# Reading a nanobody interface on an HxlR-type transcription regulator, one replacement at a time

The surface in question is a mostly helical patch on an HTH hxlR-type domain-containing protein from Pseudomonadota. One side is the helical stretch from Leu26 to Asp33, running into a loop at His34, Gln35 and Gly36. The other is the helical region from Gly88 to Ala104. Phe28, Cys32, Leu91, Val95 and Leu99 give the patch a greasy middle, while Asp33, Asp46 and Glu93 add negative charge and Arg38 and Arg89 add positive charge. Proteins of this family are DNA-binding transcription regulators.

The binder is a nanobody that covers this patch with all three of its CDR loops. Everything below, structures and outcomes alike, was computed, and no binding was measured. Residues are numbered sequentially along each chain, so nanobody numbers may differ from those of standard antibody schemes.

Target sequence: MSKLFDITLREDRVLLDLLGDKWTILVFGSLCDHQGRRRFNAIRRDISGISQKSLIQCLRRLERNGLVKRHVIDTAPLGVEYSFTELGRTLNEPVSSLLAWTAAYGGAVRAAQNAHDERISTFEQRDSRQSA

Starting nanobody: EVQLVESGGGLVQAGGSLRLSCAASGRTLGIYRIGWFRQAPGKERTFVARINFIGGITYYADSVKGRFTISRDNAKNTVYLQMNSLKPEDTAIYYCAAKKFSFNSNDYDYWGQGTQVTVSS

A model of the two together, with the target as the first chain:
Amino acid sequence: MSKLFDITLREDRVLLDLLGDKWTILVFGSLCDHQGRRRFNAIRRDISGISQKSLIQCLRRLERNGLVKRHVIDTAPLGVEYSFTELGRTLNEPVSSLLAWTAAYGGAVRAAQNAHDERISTFEQRDSRQSA
Amino acid sequence: EVQLVESGGGLVQAGGSLRLSCAASGRTLGIYRIGWFRQAPGKERTFVARINFIGGITYYADSVKGRFTISRDNAKNTVYLQMNSLKPEDTAIYYCAAKKFSFNSNDYDYWGQGTQVTVSS
Repeated sequence: MSKLFDITLREDRVLLDLLGDKWTILVFGSLCDHQGRRRFNAIRRDISGISQKSLIQCLRRLERNGLVKRHVIDTAPLGVEYSFTELGRTLNEPVSSLLAWTAAYGGAVRAAQNAHDERISTFEQRDSRQSA
Repeated sequence: EVQLVESGGGLVQAGGSLRLSCAASGRTLGIYRIGWFRQAPGKERTFVARINFIGGITYYADSVKGRFTISRDNAKNTVYLQMNSLKPEDTAIYYCAAKKFSFNSNDYDYWGQGTQVTVSS
């Protein structure tokens, strides 16, 4: 049991961590909105709240895993553009399926969160009065 | 399957305001790119505004920038187009369209029937 879990966590963890990064899905969205190809500064503007450092780190991970390709563009000033690779485009099905699930069940998940938080708040309020 | 229904069109004097609504049934719009398009009599359908997937970044045609605002209300599963400082040139049928997330296509998948906006001088 622990050997199987250790293997799965190590070997697939890099891919799961990549897909679970909060910026990765938004970078995919930016690229998808622009025919799978977009300049670095435009991607940064598309993603509210992302720092340049975070975007660089995210794009480098995607590039290292063969999911996007970096292009230097001979413009004034010199530009950098990113696009999906053929391998990157294979993520269309799993990412689309995950987003479809969130669209279908996100409301139910939020309702469960609220119900849980109300129960915990109630217990904490009663426990506090009893402790006093 | 998403069905889109536009509402809020009508007749308004130049300088006035209207708010268009695009309500969806069947699925939530939270992960869809939603666009507004318009078609004036005898002309091709043109882009007006869009709100992108997760993150909610907005884009506008130059002709409406500063006057129109697109927004999303996920609780009501509705996207709005607030149209201020309306001009006779804004007269058109306004269409709402939705594009599901896809690495492989840029086409909008679902279109509403349209709502007429008429701006009189």

Each variant was compared with the working design, meaning the best design up to that point.

## 1. F101S in CDR3

Phe101 of the binder sat against target residues Phe28, Cys32, Val95, Ser96 and Leu99, and its backbone hydrogen-bonded to Ser96. The variant put a small, polar serine there.

It was predicted to bind more weakly, so Phe101 stayed. The model could not place Ser101 dependably, so there are no new contacts to read. A likely reason is that serine is too small and too polar to replace an aromatic ring among these mostly nonpolar neighbors.

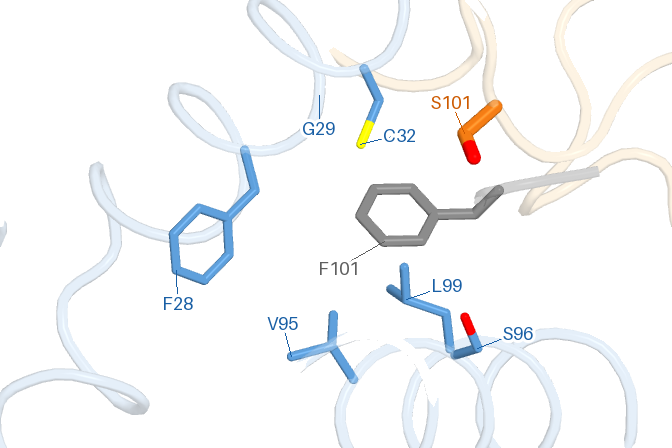
F101S laid onto the earlier design's pose, with the old side chain in gray, the new one in orange and target residues including Phe28, Cys32, Val95 and Leu99 in blue. Only one of the repeated predictions is pictured each time, with dashes for its possible hydrogen bonds; some don't hold up in repeat predictions, and the text doesn't count them.

## 2. I54L in CDR2

Ile54 made a nonpolar contact with the target's Leu26. The replacement, leucine, has the same number of carbons in a different branching pattern.

The change was predicted to be neutral, and the working design kept Ile54. Leu54 still met Leu26, which probably explains the result: one aliphatic side chain stood in for another of equal size.

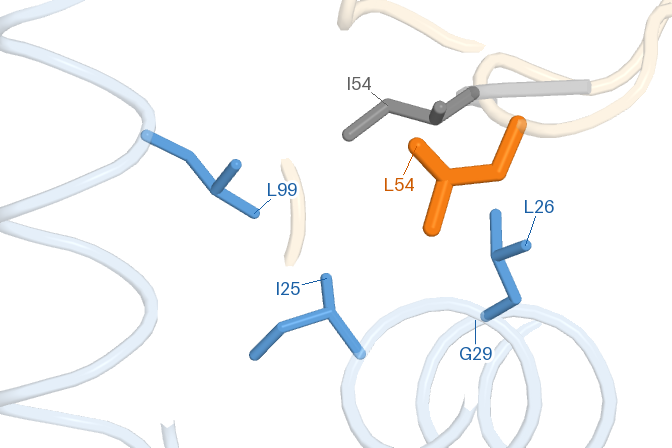
I54L beside Ile25, Leu26, Gly29 and Leu99 of the target.

## 3. Y32N in CDR1

Tyr32 had no lasting contact with the target in the starting model. The variant exchanged this large aromatic residue for a small, polar asparagine.

Computed binding went down, and Tyr32 was retained. Asn32 had no reliable placement either. Since the old residue touched nothing steadily, the contacts do not explain the loss.

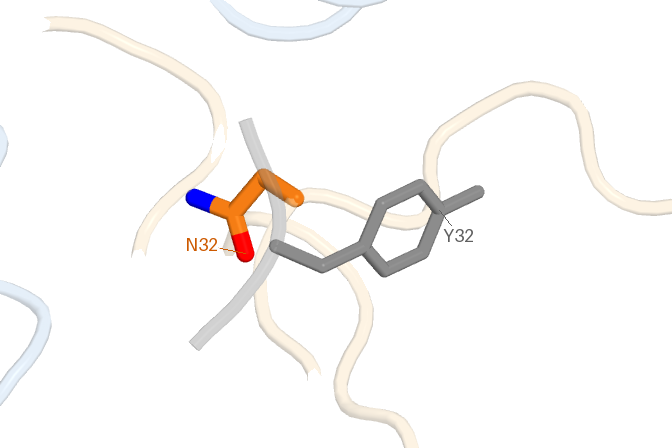
Y32N, with no target residue close enough to be drawn.

## 4. R33K in CDR1 with R50N in CDR2

Arg33 was held to the target's Asp33 by a salt bridge, and its side chain also hydrogen-bonded to that residue's backbone. Arg50 only grazed Asp33 and His34. This variant made two replacements, lysine at 33 and asparagine at 50.

Together they scored level with the working design, which was left unchanged. Lys33 kept the salt bridge to Asp33 but not the hydrogen bond, and Asn50 had no steady contact. Keeping a positive charge opposite Asp33 may have been enough to hold the score, though the pair was not tested separately.

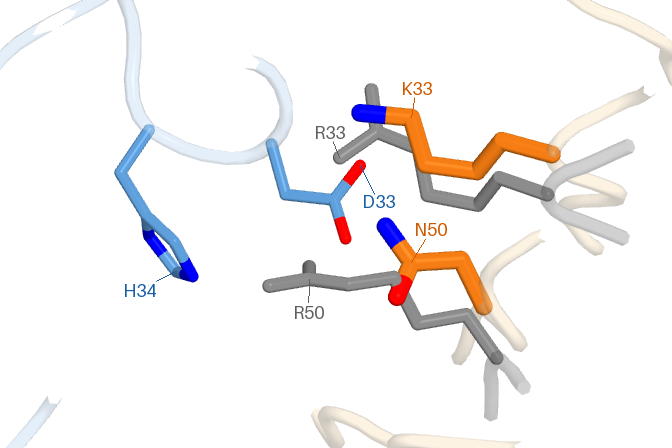
R33K and R50N near Asp33 and His34 of the target.

## 5. G55L in CDR2

Gly55, which has no side chain beyond a hydrogen, came only marginally close to the target's Leu26. Leucine replaced it.

This variant was predicted to bind more tightly, and G55L was carried forward. Leu55 now rested against Leu26, Ser30 and Asp46. Nearby, Ile54 moved its contact from Leu26 to Leu99, and Ile31 lost its contact with Ala103. The likely gain is new nonpolar surface against Leu26, where glycine had offered almost none.

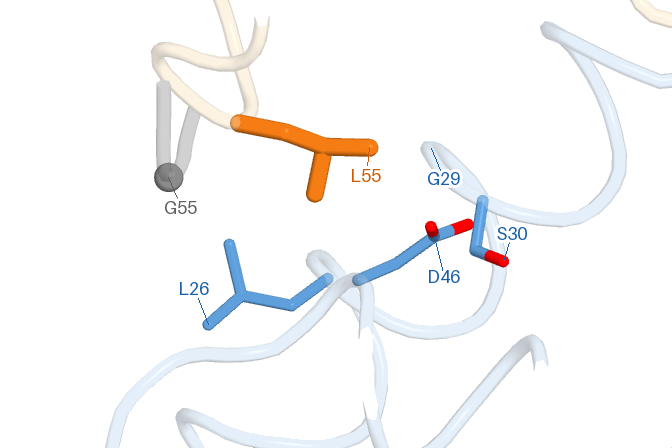
G55L with Leu26, Gly29, Ser30 and Asp46 of the target.

## 6. L29E with Y32F in CDR1

Leu29 lay against Ala100 and Ala104 of the target, while Tyr32 now brushed Cys32 and Asp33. The variant brought in glutamate at 29 and phenylalanine at 32.

The pair ranked better, and both replacements joined the working design. Glu29 still lay against Ala100 and Ala104, and Phe32 made fuller contact with Gly29, Cys32 and Asp33. The added contacts were at Phe32, which suggests that the ring helped, but the two changes were never separated.

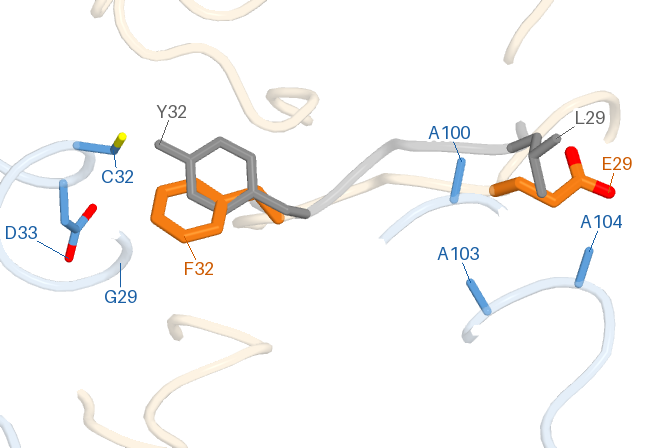
Y32F and L29E near Gly29, Cys32, Asp33, Ala100, Ala103 and Ala104 of the target.

## 7. F101S in CDR3, on the updated design

The same replacement was tried again in the new background. Phe101 still contacted Cys32, Val95, Ser96 and Leu99 of the target.

It was predicted to be strongly deleterious, a larger drop than before, and Phe101 stayed. Ser101 again lacked a trustworthy position. The earlier inference still fits: a small polar side chain cannot fill the space of a ring in this largely nonpolar site.

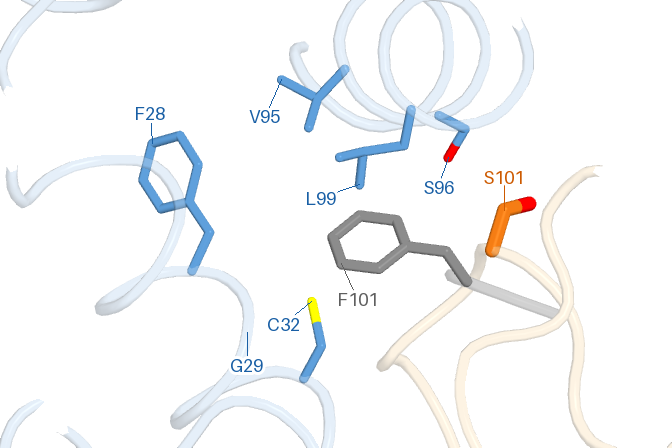
F101S laid onto the earlier design's pose, near Phe28, Cys32, Val95, Ser96 and Leu99 of the target.

## 8. F103M in CDR3

Phe103 was the most heavily engaged binder residue. It touched the target's Phe28, Cys32, Phe84, Arg89, Leu91, Asn92 and Val95, with a backbone hydrogen bond to Asn92. Methionine, nonpolar but flexible and not aromatic, took its place.

The variant scored above the working design and replaced it. Met103 kept every one of those side-chain contacts, and its backbone now hydrogen-bonded to Arg89 as well as Asn92. Elsewhere, Leu55 exchanged Asp46 for Gly29, and Tyr59 gained a hydrogen bond to Arg38. Methionine's flexibility may suit this crowded pocket, though the small shifts elsewhere could also have contributed.

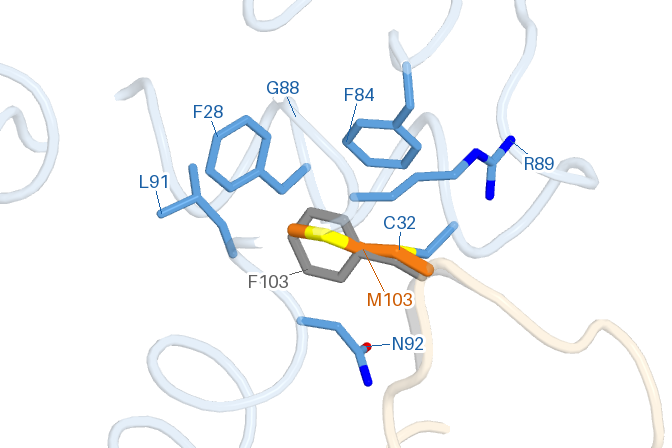
F103M among Phe28, Cys32, Phe84, Arg89, Leu91 and Asn92 of the target.

## 9. N106D in CDR3

Asn106 lay against the target's Gln35. Aspartate is almost the same size but carries a negative charge.

Predicted binding was essentially unchanged, and Asn106 was kept. Asp106 rested on Gln35 just as before. Gln35 is uncharged, which may be why the added charge made little difference.

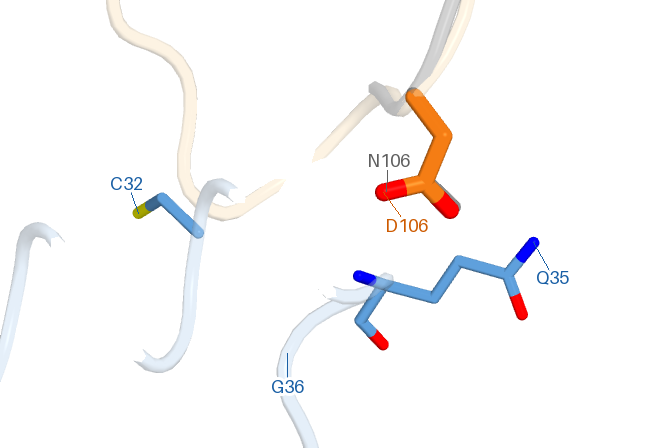
N106D near Cys32, Gln35 and Gly36 of the target.

## 10. F101L in CDR3

Phe101 contacted Cys32, Val95, Ser96 and Leu99 of the target, and its backbone hydrogen-bonded to Ser96. Leucine kept the site nonpolar but removed the ring.

Computed binding went down sharply, so the replacement was dropped. Leu101 held on to Cys32, Val95 and the backbone hydrogen bond, but lost its contacts with the Ser96 side and Leu99. Leu55 also lost Gly29, and Tyr59 lost its hydrogen bond to Arg38. Leucine was probably too small to span the site as phenylalanine did.

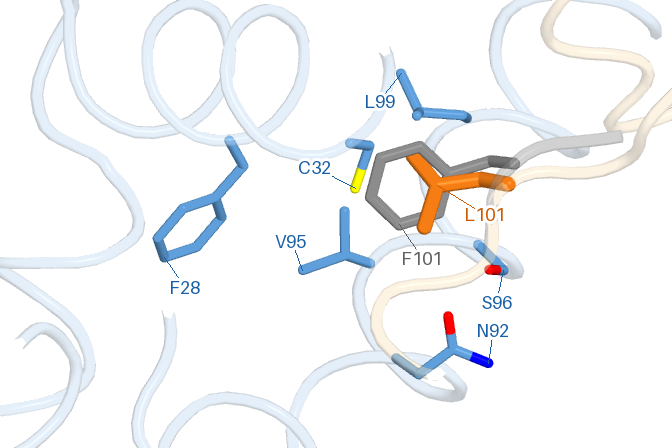
F101L with Phe28, Cys32, Val95, Ser96 and Leu99 of the target.

## 11. R33I in CDR1 with N52D in CDR2

Both binder residues met the target's Asp33: Arg33 through a salt bridge and a hydrogen bond to its backbone, Asn52 through a hydrogen bond and close contact. The variant had isoleucine at 33 and aspartate at 52.

It ranked far worse, and the working design stood. Neither new residue was placed with confidence. Chemically, the pair removed a positive charge facing Asp33 and added a negative one nearby, so lost attraction and new repulsion are both plausible. The share of each is unknown.

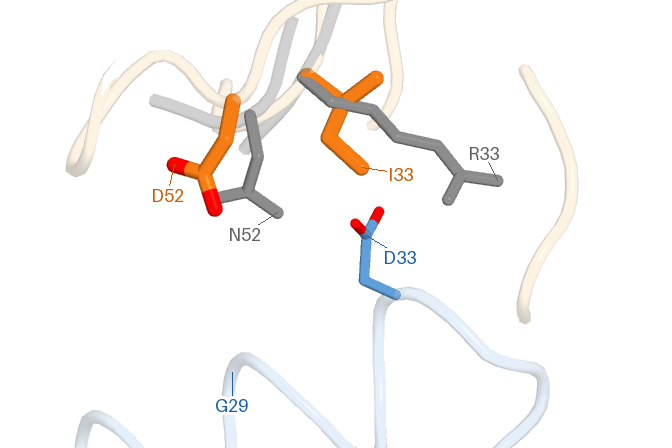
N52D and R33I laid onto the earlier design's pose, near Gly29 and Asp33 of the target.

## 12. N104Y in CDR3

Asn104 made only fleeting contact with the target's Arg89 and Asn92. Tyrosine offered a much larger aromatic side chain.

The replacement was predicted to be neutral and was not adopted. Tyr104 did lie against Arg89 and Asn92, and its side chain hydrogen-bonded to the backbone of Arg89. Meanwhile, Phe101 lost its backbone hydrogen bond to Ser96, which may have offset part of the gain.

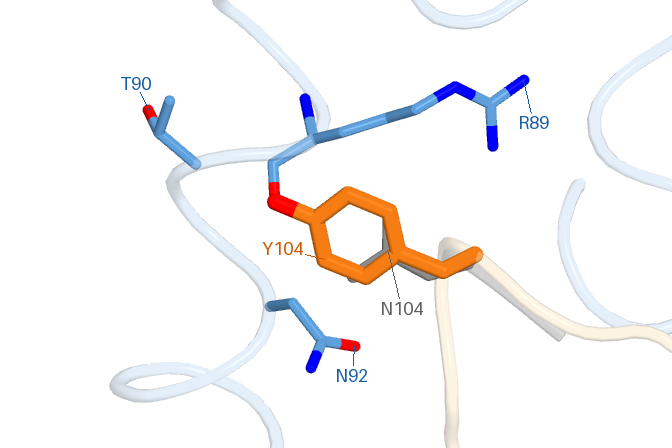
N104Y near Arg89, Thr90 and Asn92 of the target.

## 13. Y59R in CDR2

Tyr59 hydrogen-bonded to His34, Arg38 and Asp46 of the target and lay against His34. Arginine is also long and polar, but positively charged.

The two versions were predicted to bind about equally well, and Tyr59 remained. Arg59 kept its contacts with His34 and formed a salt bridge with Asp46, but it also sat close to the like-charged Arg38. That attraction and repulsion may roughly have cancelled.

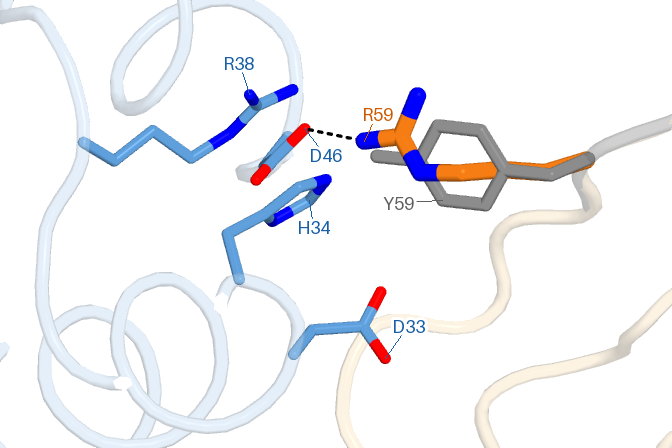
Y59R near Asp33, His34, Arg38 and Asp46 of the target.

## 14. G30R in CDR1 with D107E in CDR3

Gly30 came only lightly near the target's Ala100 and Ala103, and Asp107 had no steady contact. The variant introduced arginine at 30 and glutamate at 107.

Predicted binding improved, and both replacements were carried forward. Arg30 formed a salt bridge with Glu93, hydrogen-bonded to Ser97 and lay against Ser96. Glu107 still touched nothing steadily, and Phe101 lost its backbone hydrogen bond to Ser96. The contacts point to Arg30 and its charge pairing, but no variant tested it alone.

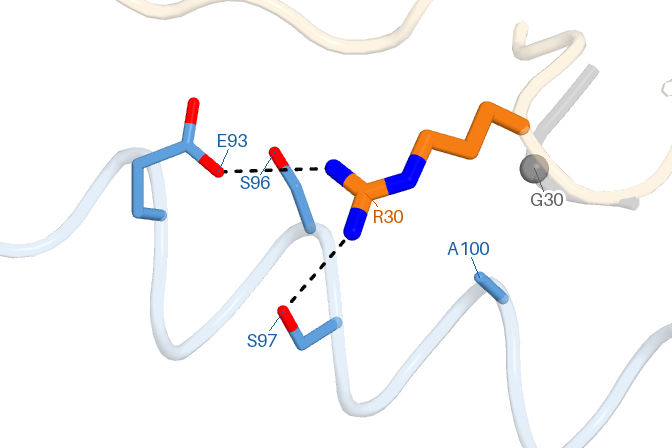
G30R near Glu93, Ser96, Ser97 and Ala100 of the target.

## 15. E29S in CDR1 with M103S in CDR3

Glu29 lay against Ala100 of the target. Met103 filled the pocket formed by Phe28, Cys32, Phe84, Arg89, Leu91, Asn92 and Val95, with backbone hydrogen bonds to Arg89 and Asn92. Serine replaced both.

The double variant was predicted to bind far more weakly and was set aside. Neither serine had a dependable position. Losing the large nonpolar side chain at 103 is the likelier cause, given how much it touched, but the pair leaves this unproven.

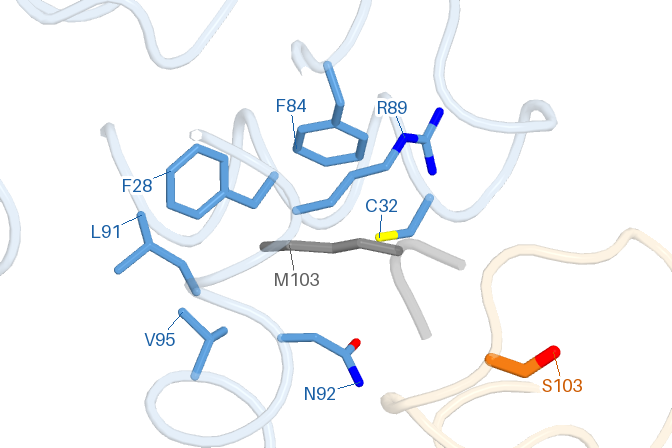
M103S laid onto the earlier design's pose, among Phe28, Cys32, Phe84, Leu91 and Val95 of the target.

## 16. Y59T in CDR2 with F101M in CDR3

Tyr59 hydrogen-bonded to His34 and Arg38 and lay against His34. Phe101 contacted Cys32, Val95, Ser96 and Leu99. Threonine came in at 59 and methionine at 101.

The combination scored far below the working design, which did not change. Met101 kept all four contacts, whereas Thr59 kept none. Arg50 also lost a hydrogen bond to the backbone of Asp33, and Met103 lost Val95. Threonine may simply be too short to reach His34, but a cost from Met101 cannot be excluded.

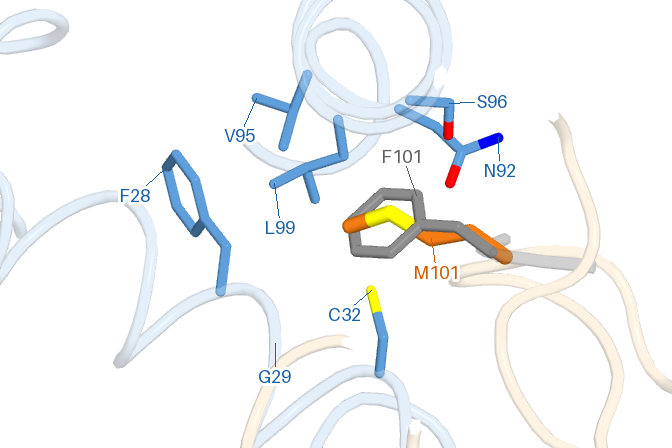
F101M near Phe28, Cys32, Val95, Ser96 and Leu99 of the target.

## 17. N106D in CDR3, on the updated design

This replacement was also repeated in a later background, where Asn106 still lay against the target's Gln35.

Once more it ranked about the same, and Asn106 stayed. Asp106 kept the contact with Gln35, in line with the earlier reading that an added charge matters little beside this neutral residue.

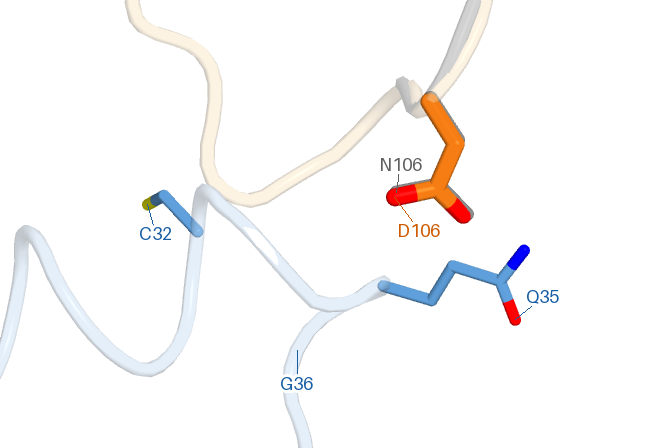
N106D near Cys32, Gln35 and Gly36 of the target.

## The final design

The best design overall was the one reached with G30R and D107E. It also carried G55L, L29E, Y32F and F103M, and was predicted to bind far more tightly than the starting nanobody.

Final nanobody: EVQLVESGGGLVQAGGSLRLSCAASGRTERIFRIGWFRQAPGKERTFVARINFILGITYYADSVKGRFTISRDNAKNTVYLQMNSLKPEDTAIYYCAAKKFSMNSNEYDYWGQGTQVTVSS

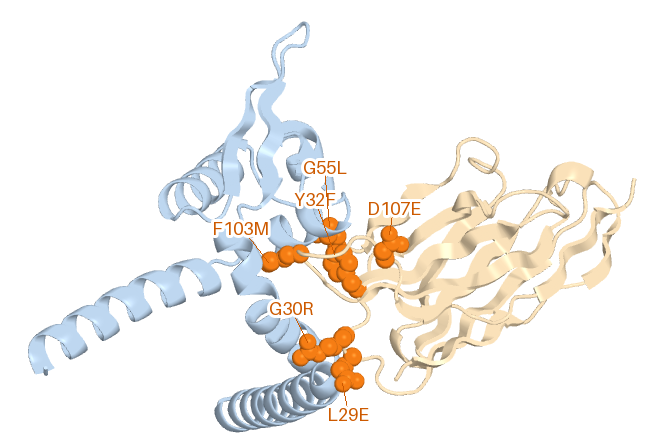
The whole final complex, with the target in pale blue, the binder in pale orange and the side chains that differ from the start as orange spheres.

## What this target wants from a binder

The predictions favor a large nonpolar core in CDR3. Position 101 called for phenylalanine: serine lost ground twice, leucine lost heavily, and methionine was part of a failed pair. Position 103 favored methionine over phenylalanine, and serine there was part of another heavy loss.

Around Asp33, the predictions favor a positive charge at 33. Lysine was tolerated alongside R50N, while isoleucine combined with N52D was costly. Asn52 is best left alone, since aspartate was tried only in that pair.

In CDR2, leucine at 55 was a clear predicted gain, and 54 accepted either isoleucine or leucine. Position 59 seems to want a long polar side chain that reaches His34. Tyrosine and arginine scored alike, and threonine appeared only in a losing pair.

In CDR1, an aromatic residue at 32 looks preferable to asparagine, and arginine at 30 probably helps by meeting Glu93, though both gains came with a second replacement. Positions 104 and 106 tolerated the changes tried.

Above all, the predictions advise against small polar residues in the nonpolar center and against giving up positive charge opposite Asp33.